# Reading a minibinder's interface with a DjlA domain

A phenylalanine, set among other aromatic rings and near a methionine, is the landmark of this binding site. It belongs to our target, a co-chaperone DjlA N-terminal domain-containing protein from Myxococcota.

Target sequence: MSGYDTEALTEGQLGALIEIMFLAAFADGEFSAQEQDNFREVVSRLGDSRLTSDVLSGLMLRAAVQLEREGRSARLAAARTELQDLDARRIALALAADVAGADGIESREREQLKETARALEISDAELARLVGQA

Starting minibinder, 71 residues in three helices: SIERIIRRAVSIIFAFYEDEFENGKISYKELLELFFSVIEEEFDDDDSEEIEELKEIIKKAFDEAIKKKKQ

That landmark is target Phe22, which forms an oily patch with Phe26, Phe31, Phe39 and Met60. The binder's first helix lies across the patch, while its second meets target Leu61, Arg62, Val65 and Arg69.

Every structure and binding outcome here is a computer prediction, with nothing measured. Each variant is made from the running best, at first the starting design, and compared with it.

## 1. I13K/F16A

What happens when I13K/F16A puts a charge and a small side chain on the first helix?

Result: A large predicted loss. Binder Ile13 rested against target Ser57 and Met60, and binder Phe16 against target Phe39, Arg40, Val43, Leu56 and Met60. The variant cannot be placed reliably, so lost hydrophobic contact is only a likely explanation.

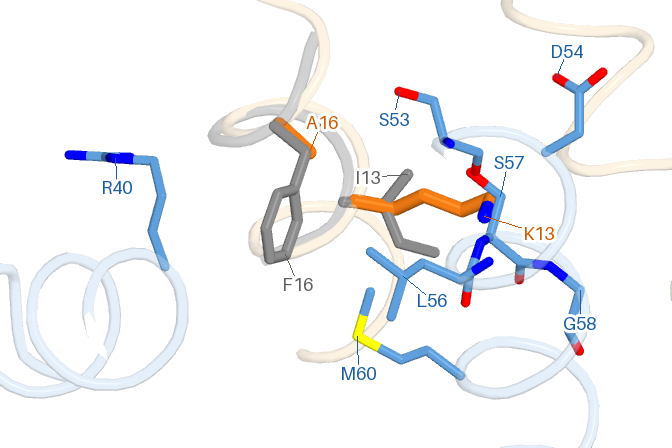
I13K/F16A overlaid on the earlier pose near target Arg40, Leu56, Ser57 and Met60, with old side chains gray, new ones orange and target residues blue. In every panel, a dashed line is a polar contact in that particular model; a bond that most other predictions lack is treated as absent in the text.

## 2. F16E/F43D

Can acids stand in for two binder rings, as in F16E/F43D?

Result: The pair is expected to hurt badly. Binder Phe16 covered a largely oily surface, and Phe43, on the second helix, met target Val65 and Arg69. No dependable pose emerges, but burying carboxylates where rings sat is plausibly costly.

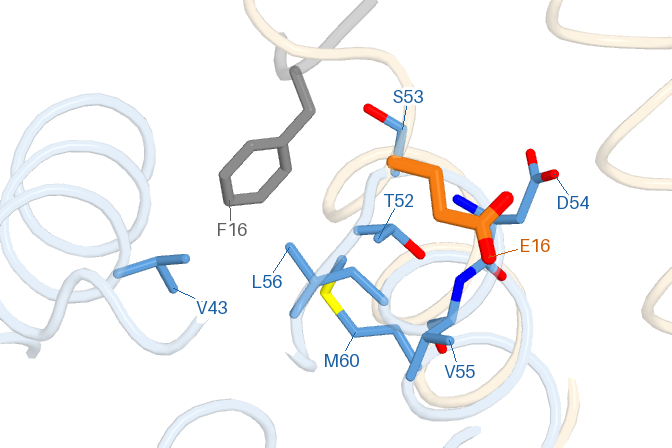
F16E overlaid on the earlier pose, near target Val43, Leu56 and Met60.

## 3. S11L/I13F

What about more hydrophobic bulk on the first helix, with S11L/I13F?

Result: A predicted loss. Binder Ser11 touched target Phe31 and hydrogen-bonded to Gln36, a bond that leucine's side chain cannot make. A ring at binder position 13 might also crowd target Ser57 and Met60, though the new pose is too uncertain to tell.

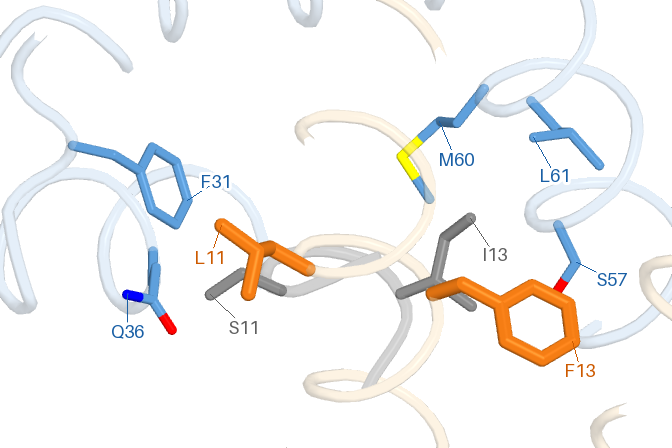
S11L/I13F overlaid on the earlier pose, near target Phe31, Gln36, Ser57 and Met60.

## 4. S1I/R4W

How does the binder's N-terminal end take S1I/R4W?

Result: This is expected to hurt. Binder Ile1 leans on target Glu68, which serine only grazed. Binder Arg4 brushed target Gly29, while tryptophan finds no lasting partner, so the added hydrophobic surface may go largely unused.

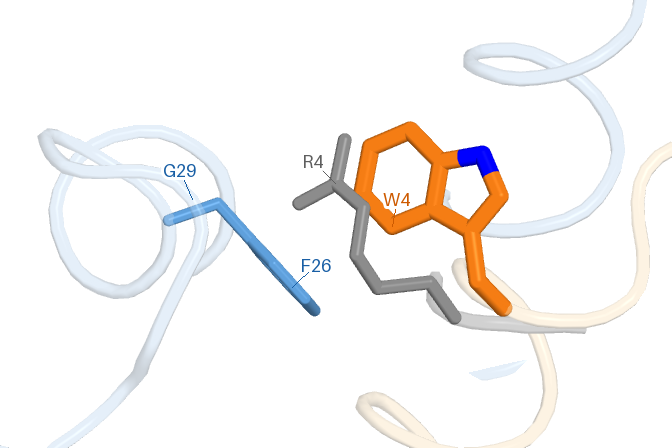
R4W beside target Phe26 and Gly29.

## 5. A9G

Does it matter when A9G removes one methyl group from the first helix?

Result: Yes, it brings a predicted loss. Binder Ala9 touched target Phe22, and glycine keeps no consistent contact. Glycine's flexibility may also weaken the helix.

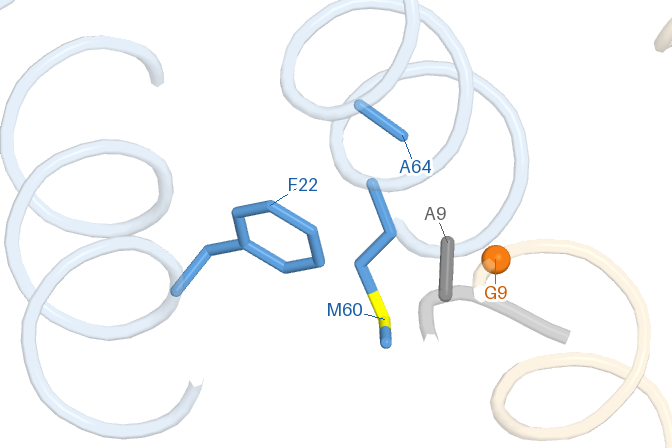
A9G near target Phe22, Met60 and Ala64.

## 6. R8M

What if R8M takes a charge off the first helix but keeps a long side chain?

Result: Predicted binding is about unchanged. Binder Arg8's hydrogen bonds to the backbone of target Ala25 and Glu30 disappear, yet methionine still lies against target Phe26 and Phe31. Covering those rings may matter more than the bonds.

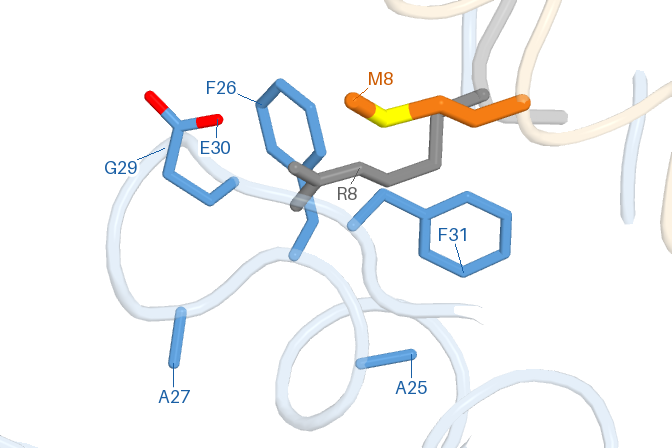
R8M with target Ala25, Phe26, Glu30 and Phe31.

## 7. I12F/L54F

Where does I12F/L54F lead, with new rings on the first and third helices?

Result: To a large predicted gain, and a new running best. Binder Ile12 touched target Phe22, Phe31, Phe39 and Met60. Phenylalanine keeps these and also reaches target Ala25, Phe26 and Gln36, apparently filling the aromatic pocket better. Binder position 54 has no regular target contact before or after, so Phe12 is the likelier cause, although the mutations come together.

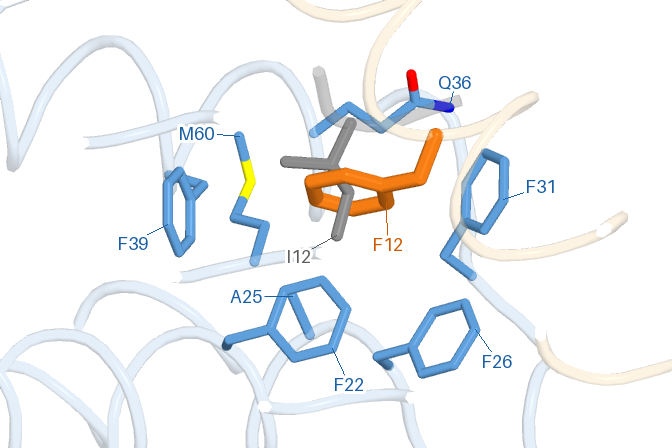
I12F among target Phe22, Phe26, Phe31, Phe39 and Met60.

## 8. I26S

Would a binder loop prefer the small polar residue of I26S?

Result: The mutation is expected to hurt. Binder Ile26 sat against target Ser53, and serine hydrogen-bonds to it instead. A bond that competes with water may not repay the lost packing.

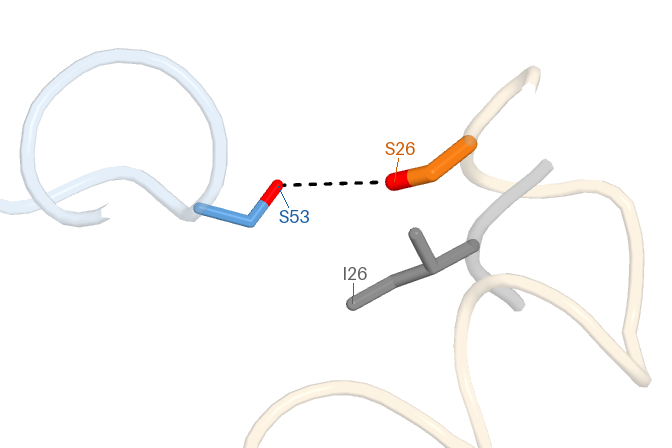
I26S beside target Ser53.

## 9. F16G/F35Y

What follows when F16G/F35Y removes a first-helix ring and adds a second-helix hydroxyl?

Result: A predicted loss. Binder Tyr35 keeps the contacts with target Ser57 and Leu61 and adds a hydrogen bond to Ser57. Binder Gly16 gives up target Phe39, Arg40 and Leu56, which probably outweighs that addition.

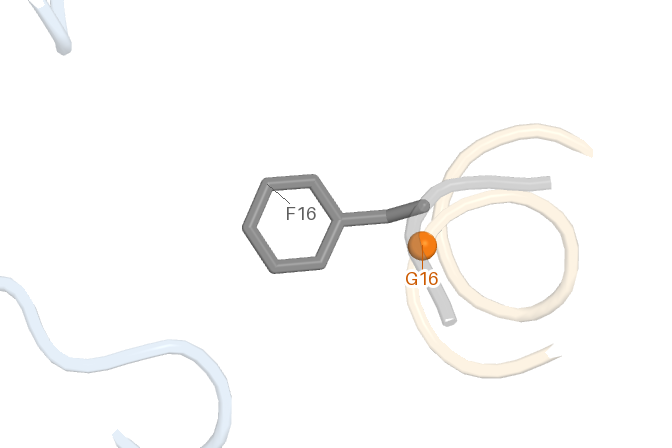
F16G, with the old binder overlaid on the new pose and no target residue near enough to draw.

## 10. A9F/E42Y

How do two more aromatics, A9F/E42Y, fare on the first and second helices?

Result: They are expected to hurt severely. Binder Ala9 only skimmed the target, whereas Phe9 meets target Phe22, Met60 and Leu61. Meanwhile binder Phe12 loses target Phe22 and Ala25, suggesting that the rings compete for room. Binder Tyr42 rests on target Arg62 but lacks glutamate's salt bridges to Arg62 and Arg69. Either mutation could be responsible.

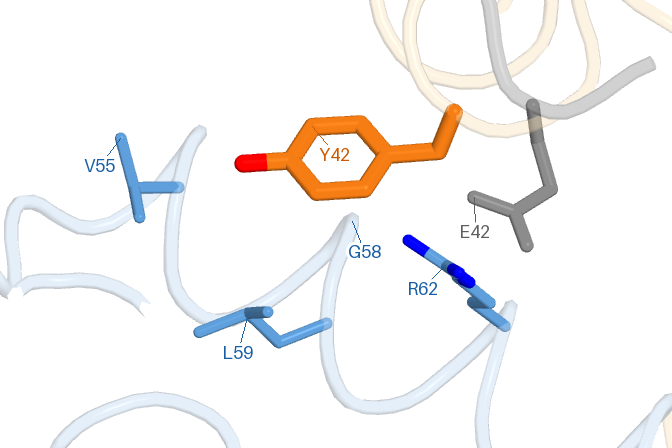
E42Y near target Gly58, Leu59 and Arg62, with the old binder overlaid on the new pose.

## 11. R8Q

Can a neutral amide do the arginine's job in R8Q?

Result: Predicted binding holds about level. Binder Gln8 gives up a salt bridge to target Glu30, but touches target Phe26 and Phe31 and hydrogen-bonds to the backbone of Gly29 and Phe31. As with methionine, the charge seems dispensable. The running best retains Arg8.

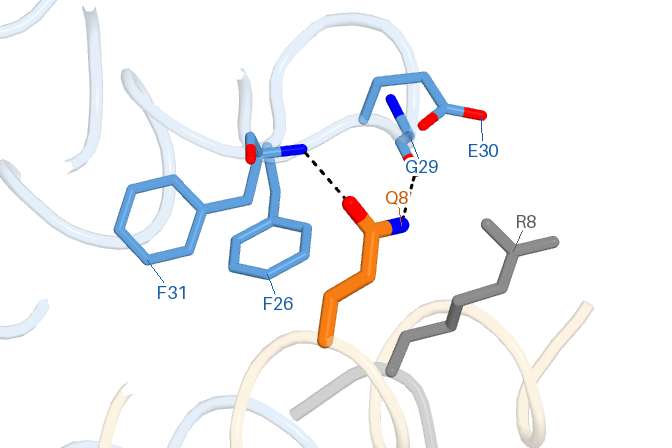
R8Q with target Phe26, Gly29, Glu30 and Phe31.

## 12. Y17I

What does Y17I do by trading a first-helix ring for a branched side chain?

Result: It is expected to help, and joins the running best. Both residues touch target Ser53, so the local contacts do not explain the gain. Elsewhere, binder Arg8 picks up target Phe31 and binder Phe16 picks up target Val43, hinting that the helix settles differently.

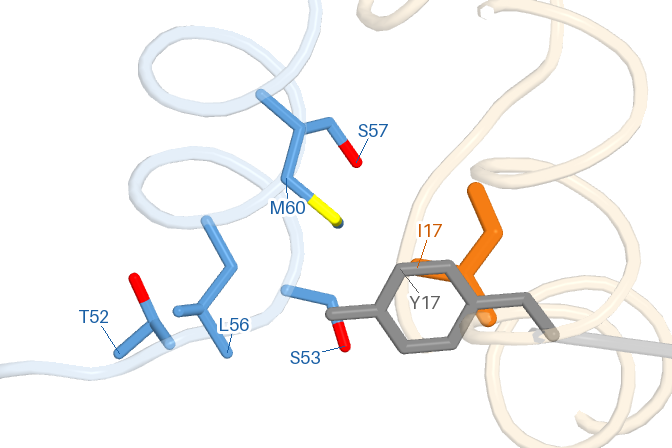
Y17I near target Ser53, Leu56, Ser57 and Met60.

## 13. L31F

Does enlarging a second-helix side chain with L31F change anything?

Result: Essentially no predicted change, so leucine stays. Binder Phe31 rests on target Ser57, which leucine scarcely reached, but a small polar residue probably offers a ring little to bury.

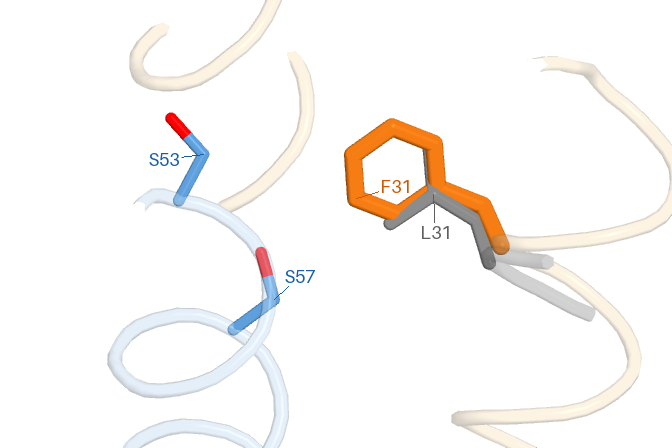
L31F beside target Ser53 and Ser57.

## 14. F16M/E42A

What should we expect from a flexible chain and a trimmed acid, F16M/E42A?

Result: A predicted loss. Binder Met16 keeps target Phe39, Leu56 and Met60 but lets go of Arg40 and Val43. Binder Ala42 retains only a backbone hydrogen bond to target Arg69, losing the Arg62 salt bridge and the contacts with Val65 and Gln66. Both mutations may contribute.

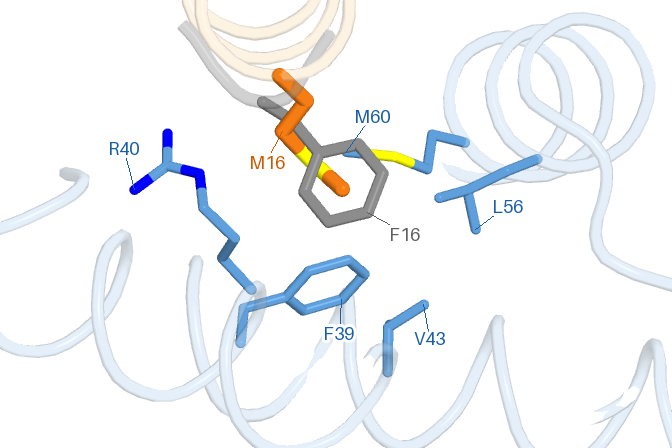
F16M among target Phe39, Arg40, Val43, Leu56 and Met60.

## 15. R8Q/F43I

And if the glutamine returns with a second-helix partner, as R8Q/F43I?

Result: The combination is expected to hurt. Binder Gln8 still covers target Phe26 and Phe31, while binder Ile43 keeps target Arg69 but loses Val65. Since R8Q alone was neutral in an earlier background, suspicion falls on F43I.

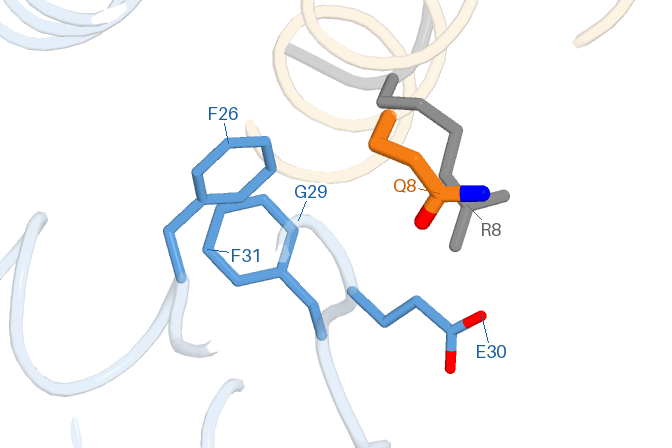
R8Q near target Phe26, Gly29, Glu30 and Phe31.

## 16. F12M

How does methionine suit the aromatic pocket in F12M?

Result: The swap gives a predicted loss. Binder Met12 reaches target Phe22, Phe31 and Met60, but no longer Ala25, Phe26, Gln36 or Phe39. This single mutation supports the idea that the pocket favors a broad ring.

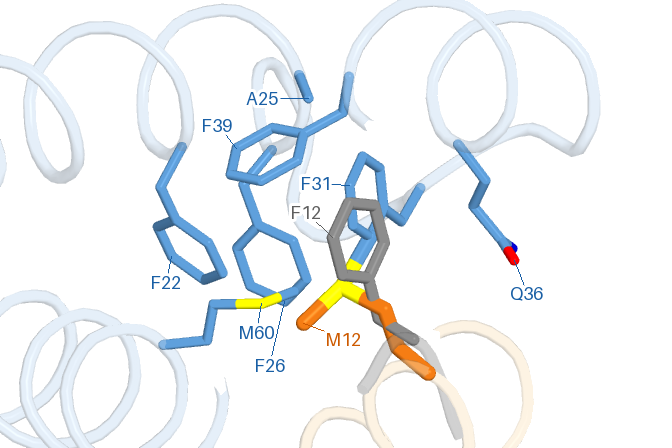
F12M among target Phe22, Phe26, Phe31, Phe39 and Met60.

## 17. E20R

What comes of reversing a charge late in the first helix with E20R?

Result: A large predicted loss. Binder Glu20 hydrogen-bonded to target Ser53, whereas arginine merely touches it and forms no salt bridge with neighboring Asp54. Contacts at the binder's distant N-terminus also disappear. The helix may shift, but the contacts do not fully explain so large an effect.

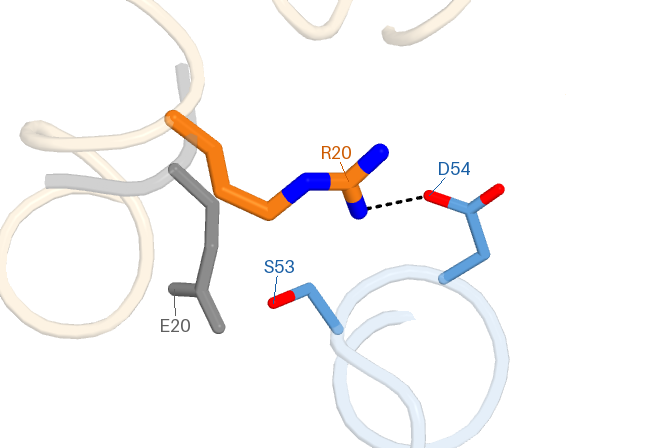
E20R beside target Ser53 and Asp54.

## 18. F16I/E42V

How do branched hydrophobic side chains behave in F16I/E42V?

Result: They are expected to help, and the variant becomes the running best. Binder Ile16 holds target Phe39, Arg40 and Met60 while releasing Val43 and Leu56. Binder Val42 loses the salt bridge to target Arg62 but, unlike alanine, stays against Val65 and Gln66. Binder Ala15 also gains target Gln36. A snugger fit is plausible, though neither mutation can be credited alone.

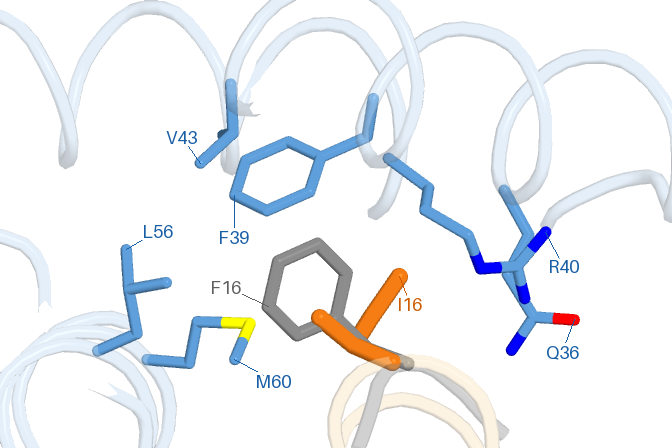
F16I among target Gln36, Phe39, Arg40 and Met60.

## What this target wants

The best design overall is variant 18, which carries I12F/F16I/Y17I/E42V/L54F and shows a large predicted gain over the start.

Final sequence: SIERIIRRAVSFIFAIIEDEFENGKISYKELLELFFSVIEEVFDDDDSEEIEEFKEIIKKAFDEAIKKKKQ

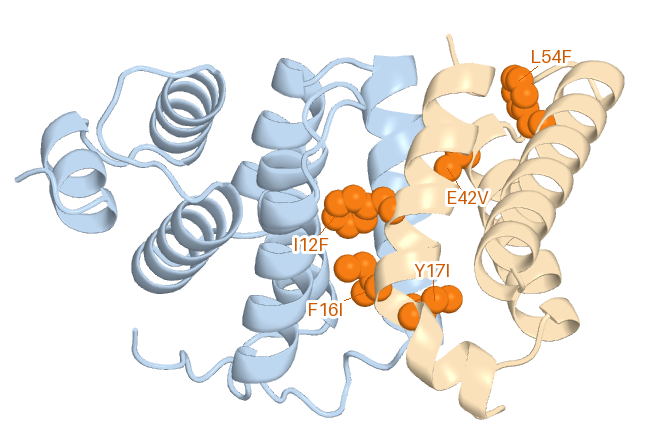
The final complex, with the target pale blue, the binder pale orange and side chains that differ from the start as orange spheres.

The predictions favor phenylalanine at binder position 12, seated in the aromatic pocket around target Phe22. Nearby, binder position 9 does best with alanine, while position 8 accepts arginine, methionine or glutamine lying along target Phe26. Farther along that helix, the favored binder has isoleucines at 13, 16 and 17 and a glutamate at 20 that bonds to target Ser53. At loop position 26, isoleucine is preferred to serine.

On the binder's second helix, the predictions favor hydrophobic cover for target Leu61 and Val65, supplied by binder Phe35, Val38, Val42 and Phe43. Around them, binder Glu41 pairs with target Arg62, and binder Asp45 and Asp46 with target Arg69.

The clearest things to avoid in the binder are glycine at 9, methionine at 12, arginine at 20 and serine at 26. Paired mutations also caution, less directly, against a ring at 9, lysine or a ring at 13, a tiny or acidic residue at 16, and losing the ring at 43. Added bulk appears to pay where the target has a pocket to receive it.